Scientist: This site on the transcriptional regulator MraZ, from Candidatus Marinimicrobia, mixes hydrophobic side chains with acidic and basic ones. How does a binder cover the greasy parts without stranding charges away from water?

The target sequence is: MTPEPNSFLGEYRYTIDEKGRVNVPAPFRKVLHPANNRTFVISKSIAKDKCLVAMPFEEWSLFEENLTRKLLRMNPIDQKWLRDLTRYATICRYDSQGRITIPKSLLEVAGLTNDAVIIGMLKQIEIWDPGELDKKSSDDEKLTEEQLAALAEKIVL

The starting minibinder, 89 residues long, is: SEEEEFEENHFKMFEYLHNNRDEIFEILYEAAKKGFNDEQVLEKAKEVREMMKEEGIDLNEELFEMLKKYIFRKYDAPKELVKKERALQ

Computed backbone of the complex, before any changes:
């Protein structure tokens, strides 16, 4: 019997050093399957959010598999989007101190400079510049009561 | 040490799979077009192992078991794609 996989939860704040290294929270490192070997794939967000997304290697593989099934090889728009996403996707292993190195190109895409806010999103991790996260969290972007009610109805079984 | 070498080869295997994902997909897509069964897909996993060996990545038995699981799981998407393509013809 295989135990259920755990989820990435919570918010953590770390500095980014001169080499682009940032800590992976210890609770997040404990979530990883033993066969993962400390490996993430870091890419830009597929949404409009100005952040990075990190997935354990095996989750990235499932994500790629889903894309392969859903995107048409002959559709120029699908291929442009896929190329834009995959050209930045970088495989990383955290070191003995629990830090990953984020390539400069990805730091620039997400506006990351000196600090990172790392947020668990169940099967994946988001990495935000604090300023960009604050913009996203502004009052103008709050969910309406109607949106919250609709979401709650969708989730309740 | 043996543990350090294992961990390094483990990462090199993941790195290889990531960097060569398009080529691996094409290999599995051609296999799906031919309707390969499990034994034939296993031979494709052995081919990928040899491709890795040519790049200096020598998988022990434990790592090869992980590669086999990866290849078999990755075969599902090419199979579905071929099925859809044939339904459109």
């Amino acid at each position: 019997m295989t135990p259920e996989p755990n989820s990435f939860l919570g918010e953590y704040r770390y500095t980014i050093d001169e080499k682009g290294r940032v800590n992976v929270p210890a609770p997040f490192r404990k979530v990883l399957h033993p066969a993962n070997n400390r490996t993430f794939v870091i890419s830009k967000s597929i949404a409009k959010d100005k952040c990075l997304v990190a997935m354990p290697f095996e989750e990235w593989s499932l994500f790629e598999e889903n894309l392969t099934r859903k995107l048409l090889r002959m559709n120029p728009i699908d291929q442009k989007w896929l190329r834009d996403l995959t050209r930045y996707a970088t495989i990383c292993r955290y070191d003995s101190q629990g830090r990953i190195t984020i390539p400069k190109s990805l730091l620039e895409v997400a506006g990351l400079t000196n600090d990172a806010v790392i947020i668990g999103m169940l099967k994946q991790i988001e990495i935000w510049d604090p300023g960009e996260l604050d913009k996203k969290s502004s009052d103008d972007e709050k969910l309406t009561e109607e949106q919250l009610a609709a979401l709650a109805e969708k989730i309740v079984l | 040490s043996e543990e350090e070498e294992f961990e390094e080869n483990h990462f090199k295997m993941f790195e290889y799979l990531h960097n060569n994902r398009d080529e691996i997909f094409e290999i599995l897509y051609e296999a799906a077009k031919k309707g390969f069964n499990d034994e034939q897909v296993l031979e494709k996993a052995k081919e990928v192992r040899e491709m890795m060996k040519e790049e200096g990545i020598d998988l022990n038995e434990e790592l090869f078991e992980m590669l086999k699981k990866y290849i078999f799981r990755k075969y599902d998407a090419p199979k579905e794609l071929v099925k859809k393509e044939r339904a459109l013809q």

Colleague: It approaches with its first and third helices. Every structure and outcome here is a computed prediction, untested by experiment.

Scientist: Binder Glu26 forms a salt bridge with target Arg73, while binder Asp76 sits near the like-charged target Glu65. Does Glu26→Arg/Asp76→Gly bring stronger predicted binding than the start?

Colleague: No, predicted binding weakens, and no reliable pose emerges. Setting arginine against arginine may cost more than removing the acid repulsion saves.

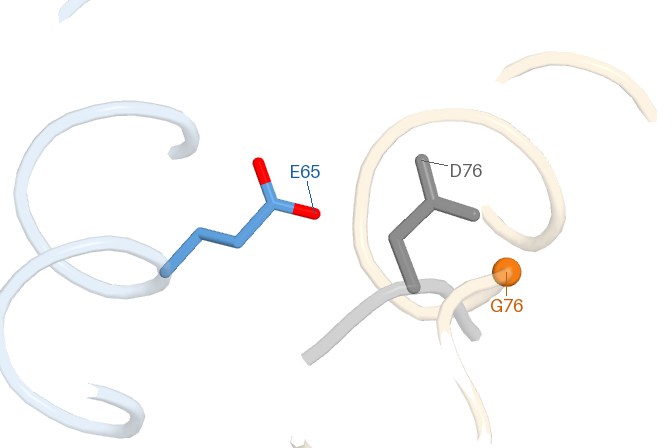
Asp76→Gly overlaid on the earlier pose near target Glu65, with the old side chain gray, the new orange and target residues blue. Only one of the repeated predictions is pictured each time, with dashes for its possible hydrogen bonds; the text goes by what most predictions agree on, which may be fewer bonds.

Scientist: Binder Arg21 pairs with target Glu64, and binder Pro78 has no steady partner. Say we introduce Arg21→Ser/Pro78→Ile. Gain, loss, or no real change?

Colleague: A large predicted gain, making this the best design so far. Ser21 just grazes target Glu64, and Ile78 target Thr68, while binder Phe25 and Tyr29 now rest against target Arg73. Replacing proline may steady the third helix, though neither mutation is tested alone.

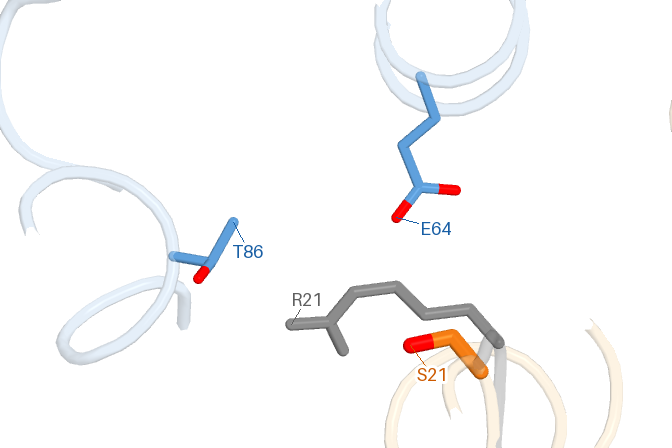
Arg21→Ser beside target Glu64 and Thr86.

Scientist: Binder Leu17 lies against target Phe57, and binder Arg73 and Glu80 pair with target Glu65 and Arg69. With Leu17→Thr/Arg73→Glu/Glu80→Tyr, does the binder become less sticky?

Colleague: Yes, far less sticky in the prediction, with no dependable placement. Giving up both charge pairs is a plausible cause.

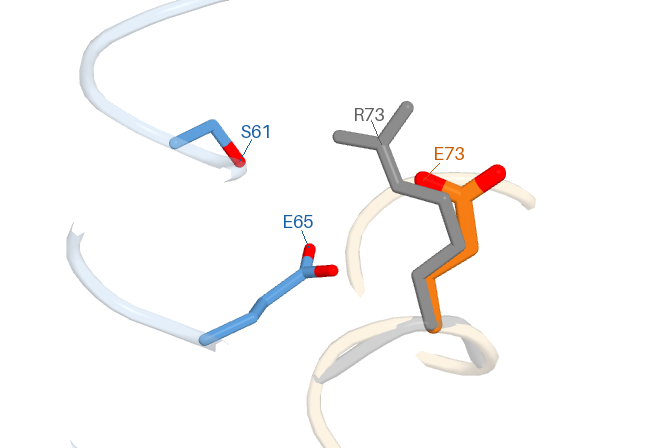
Arg73→Glu overlaid on the earlier pose near target Ser61 and Glu65.

Scientist: Binder Phe11 covers target Thr39, Ile91, Cys92 and Arg93. Binder Arg73 pairs with target Glu65, and binder Glu85 brushes the target's own Arg73. Does Phe11→Asp/Arg73→Ile/Glu85→Trp outperform the best design so far?

Colleague: No, it is predicted to underperform badly, and its pose is uncertain. Trading a packed ring for a charge probably hurts, as may losing the salt bridge.

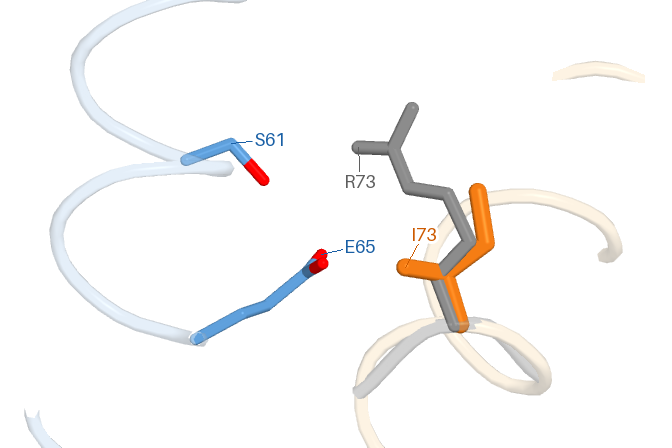
Arg73→Ile overlaid on the earlier pose near target Ser61 and Glu65.

Scientist: Binder His18 touches target Val41, Ala89 and Ile91, hydrogen bonding to that alanine's backbone. Binder Phe11 covers its strand patch, and Ser21 grazes target Glu64. Would Phe11→Tyr/His18→Phe/Ser21→Arg hold on more firmly?

Colleague: Yes, far more firmly by prediction, and this becomes the best design so far. Phe18 gives up the hydrogen bond but adds target Trp60 and Thr90, suggesting that this pocket suits a nonpolar ring. Tyr11 keeps its patch except target Ile91, and the restored Arg21 only skims target Glu64 and Thr86. The three contributions cannot be separated.

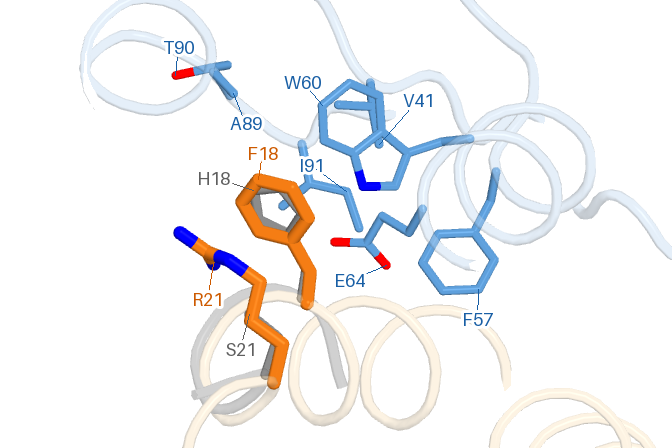
His18→Phe/Ser21→Arg among target Val41, Trp60, Glu64, Ala89 and Ile91.

Scientist: Binder Phe18 now fills that pocket, and Glu26 still pairs with target Arg73. Does Phe18→Tyr/Glu26→Tyr strengthen binding?

Colleague: No, predicted binding weakens sharply. Tyr18 keeps the pocket contacts and hydrogen bonds to the backbone of target Ala89, but Tyr26 finds no lasting partner. The lost salt bridge or the cost of burying a hydroxyl could be responsible.

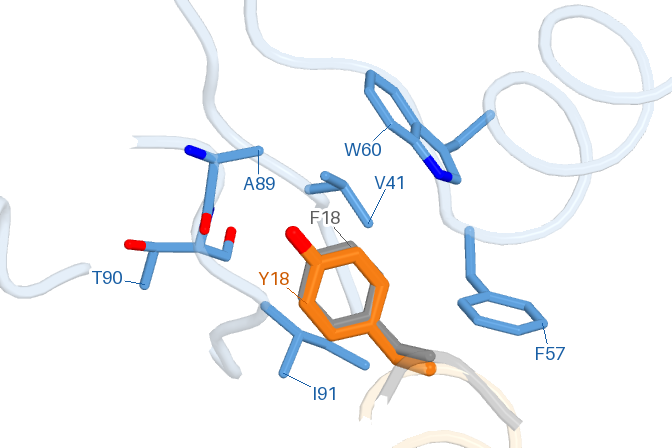
Phe18→Tyr among target Val41, Trp60, Ala89 and Ile91.

Scientist: Binder Arg21 skims target Glu64 and Thr86, and binder Ala77 nestles against target Glu65, Thr68 and Arg69. Suppose we make Arg21→Tyr/Ala77→Asn. Gain, loss, or neither?

Colleague: A large predicted loss, without a trustworthy pose. Asparagine may fit poorly where the helices meet so closely.

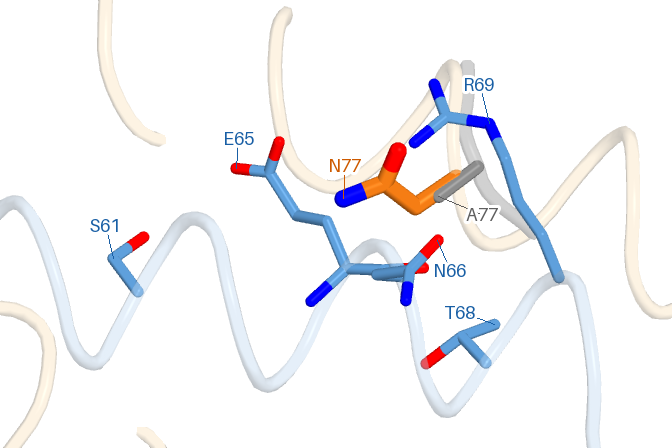
Ala77→Asn overlaid on the earlier pose near target Glu65, Thr68 and Arg69.

Scientist: Binder Phe18 occupies the pocket, and Asp76 hardly reaches target Arg69. Is the Phe18→Trp/Asp76→Trp mutant less sticky?

Colleague: Yes, much less, as modelled. Trp18 meets the same pocket residues, Trp76 makes no stable contact, and binder Tyr11 leaves target Cys92. The larger ring might strain the fit, but the contacts explain little.

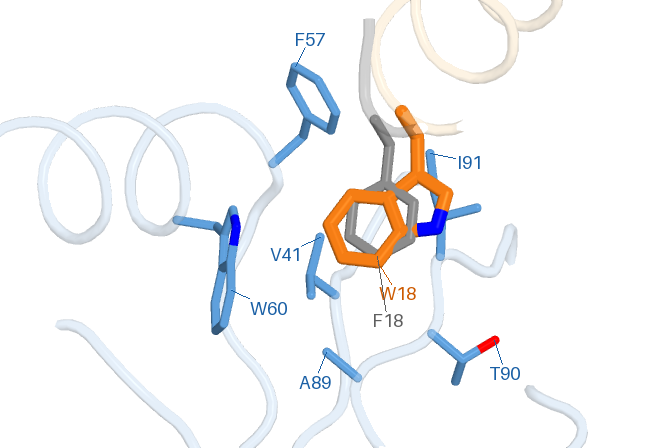
Phe18→Trp among target Val41, Trp60, Ala89 and Ile91.

Scientist: Binder Leu17 touches target Phe57, Tyr29 brushes target Arg73, and Ala77 sits against the target helix. Is it fair to say Leu17→Met/Tyr29→Gln/Ala77→Tyr outperforms the best design so far?

Colleague: No, its computed binding falls far short. Met17 and Tyr77 keep their predecessors' neighbours, but binder Gln29, Glu26 and Leu81 all lose touch with target Arg73. A bulky residue 77 may wedge that region apart.

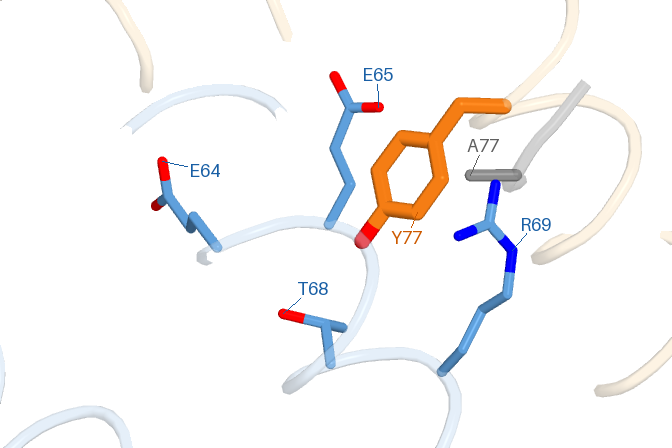
Ala77→Tyr against target Glu64, Glu65, Thr68 and Arg69.

Scientist: Binder Tyr11 lies on target Thr39, Cys92 and Arg93, with binder Phe18 in the pocket. Would Tyr11→Thr/Phe18→Met grip more firmly?

Colleague: No, the predicted grip is far looser, and the binder shifts. Thr11 hydrogen bonds to target Arg93, while Met18 reaches only target Trp60 and Thr86. The two rings probably help seat the first helix.

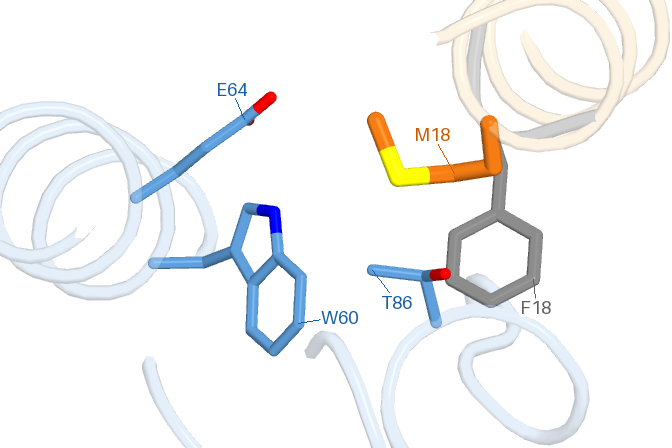
Phe18→Met near target Trp60, Glu64 and Thr86, with the old binder overlaid on the new pose.

Scientist: Binder Glu7 makes a backbone hydrogen bond with target Asn37, His10 bonds to the backbone of target Ala35, and Arg21 skims target Glu64 and Thr86. Does Glu7→Gln/His10→Leu/Arg21→Asn give stronger binding?

Colleague: No, expected binding is much weaker, and the pose is unresolved. Leucine lacks histidine's side-chain hydrogen bonding, which may loosen this edge.

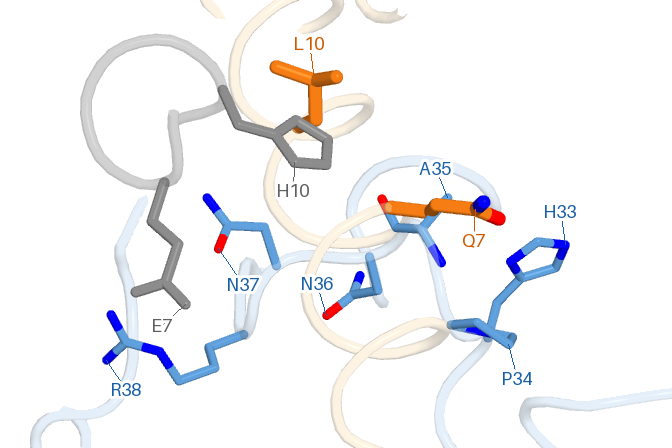
Glu7→Gln/His10→Leu overlaid on the earlier pose near target Ala35, Asn37 and Arg38.

Scientist: Binder Phe25 leans on target Arg73, and Ala77 on the target helix. Say we build in Phe25→Tyr/Ala77→Gly. Gain, loss, or little change?

Colleague: A large predicted loss. Tyr25 only brushes target Thr68 and Arg73, Gly77 loses contact, and binder Glu80 parts from target Arg69. Alanine's methyl probably supplies both packing and helix stability that glycine lacks.

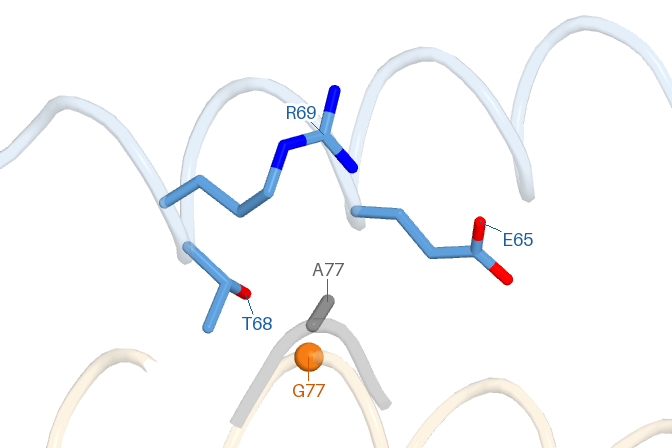
Ala77→Gly beside target Glu65, Thr68 and Arg69.

Scientist: Binder Phe18 fills the pocket, and Glu80 pairs with target Arg69. Does Phe18→Asn/Glu80→Gly make the binder less sticky?

Colleague: Yes, far less by prediction, with no convincing pose. Removing a hydrophobic anchor and a salt bridge likely undermines both helices' contacts.

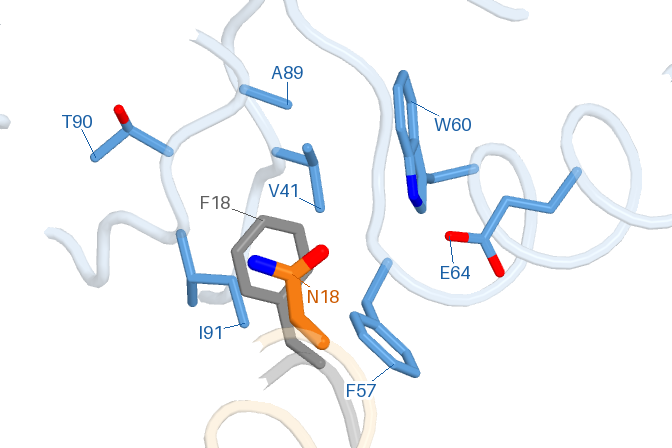
Phe18→Asn among target Val41, Trp60, Ala89 and Ile91.

Scientist: Binder Glu26 pairs with target Arg73, and Ile78 grazes target Thr68. Does Glu26→Gln/Ile78→Ser outperform the best design so far?

Colleague: No, it is predicted to underperform. Neither new side chain holds a contact. Binder Lys74 picks up target Ser61, Glu64 and Glu65, apparently too little to offset the lost charge pair or isoleucine.

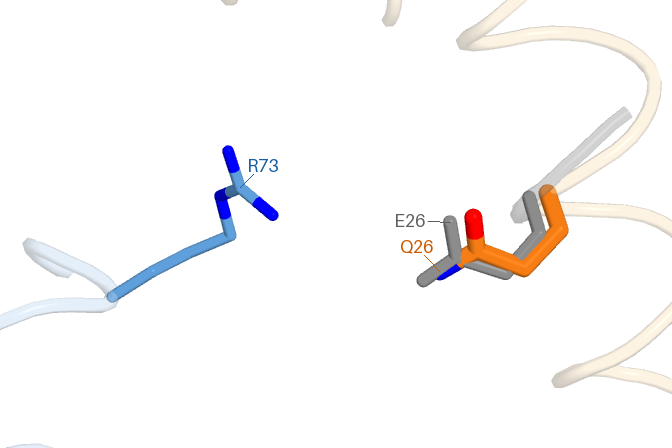
Glu26→Gln beside target Arg73.

Scientist: Binder Glu80 both lies along and pairs with target Arg69, while Glu85 brushes target Arg73. Would Glu80→Asp/Glu85→Lys hold more firmly?

Colleague: No, less firmly, as computed. Asp80 keeps the salt bridge without the packing, and Lys85 meets target Leu72. Binder Phe25, Glu26 and Leu81 lose target Arg73, perhaps because the new positive charge repels it.

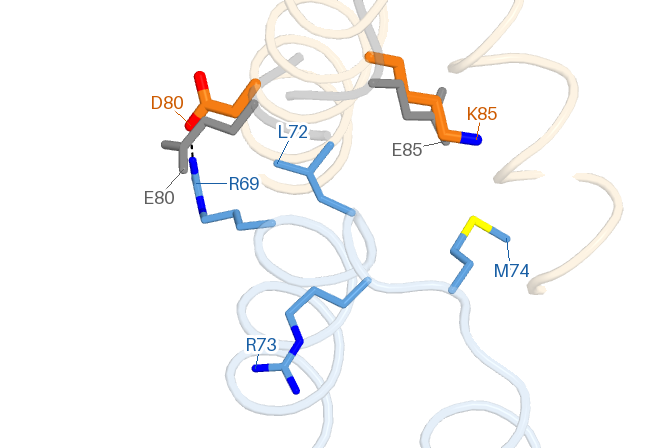
Glu80→Asp/Glu85→Lys near target Arg69, Leu72 and Arg73.

Scientist: Binder Glu8 pairs with target Arg93, and Glu15 lightly contacts target Ile91. Does Glu8→Asp/Glu15→Gln bring stronger binding?

Colleague: Yes, predicted binding strengthens, making this the best design so far. Both contacts persist, and binder Glu7 gains a backbone hydrogen bond with target Arg93. The shorter acid may position that arginine better, or neutral glutamine may suit its greasy neighbour.

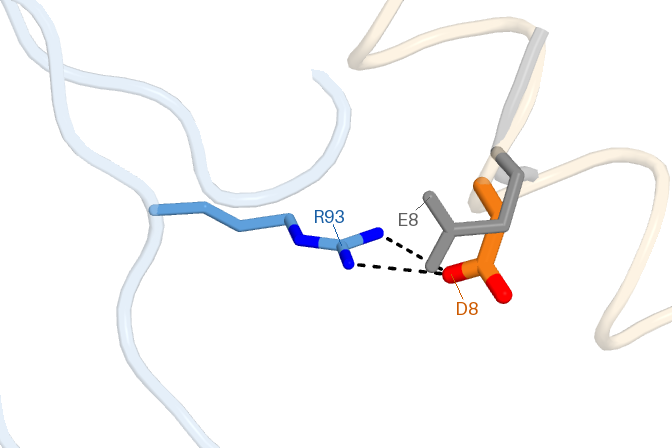
Glu8→Asp beside target Arg93.

Scientist: Binder Arg73 now engages target Glu58, Ser61 and Glu65. Binder Lys74 pairs with target Glu64, and Leu88 touches target Leu72. Suppose we add Arg73→Tyr/Lys74→Arg/Leu88→Tyr. Gain, loss, or neither?

Colleague: A large predicted loss. Arg74 and Tyr88 preserve the old contacts, but Tyr73 merely grazes target Glu65. That points toward the missing positive charge beside this acidic helix.

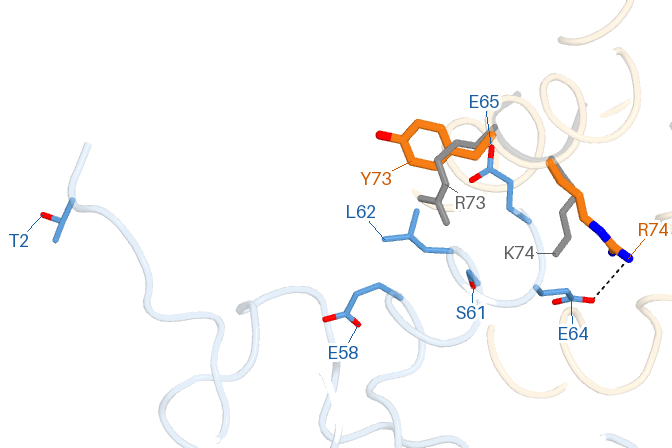
Arg73→Tyr/Lys74→Arg near target Glu58, Ser61, Glu64 and Glu65.

Scientist: Binder Tyr29 rests on target Arg73, and Lys69 on target Met1. With Tyr29→Asn/Lys69→Phe, is the binder less sticky?

Colleague: Yes, much less in the prediction, and the pose moves. Asn29 has no steady partner, Phe69 settles among target Pro3, His33, Ala35, Phe57 and Glu58, and binder Asp8 loses target Arg93. The new ring may draw the binder out of register.

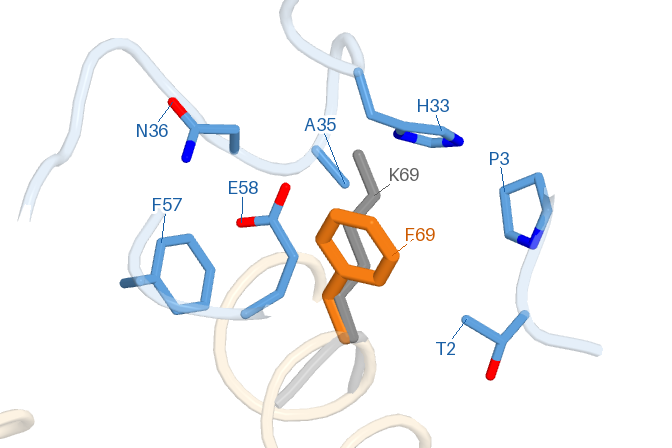
Lys69→Phe near target Pro3, His33, Ala35 and Phe57, with the old binder overlaid on the new pose.

Scientist: Which design comes out best overall?

Colleague: The one carrying Glu8→Asp/Phe11→Tyr/Glu15→Gln/His18→Phe/Pro78→Ile, with position 21 back at arginine. It is predicted to bind far better than the start, with a confidently modelled interface.

Its sequence is: SEEEEFEDNHYKMFQYLFNNRDEIFEILYEAAKKGFNDEQVLEKAKEVREMMKEEGIDLNEELFEMLKKYIFRKYDAIKELVKKERALQ

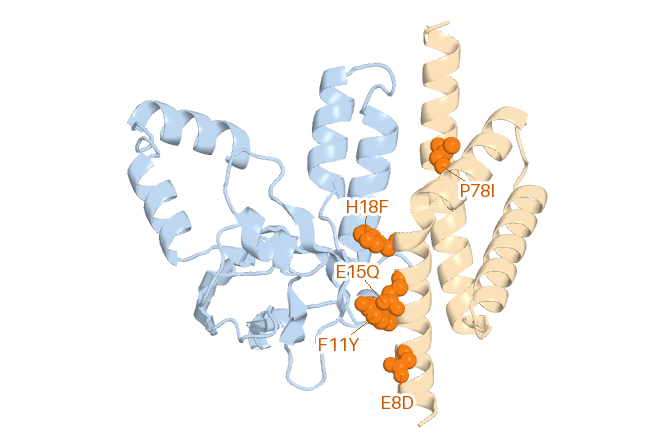
The final complex, with the target pale blue, the binder pale orange and side chains that differ from the start as orange spheres.

Scientist: What does this target want from a binder, then?

Colleague: Every mutant combines changes, so each preference is an inference. On the binder's first helix, the predictions favor phenylalanine at 18 against target Val41, Trp60 and Ile91, an aromatic ring at 11, and an acid at 8 facing target Arg93. Binder Phe14 and Tyr70, never varied, cover target Phe57.

On the third helix, they favor arginine at 73 for target Glu58 and Glu65, small alanine at 77, isoleucine over proline or serine at 78, and glutamate at 80 for target Arg69.

They disfavor polar or oversized replacements at 18, growing or shrinking residue 77, and removing the charge at 26, 73 or 80. Extra contacts, such as those of a ring at 69, seem not to pay when they come with a displaced interface.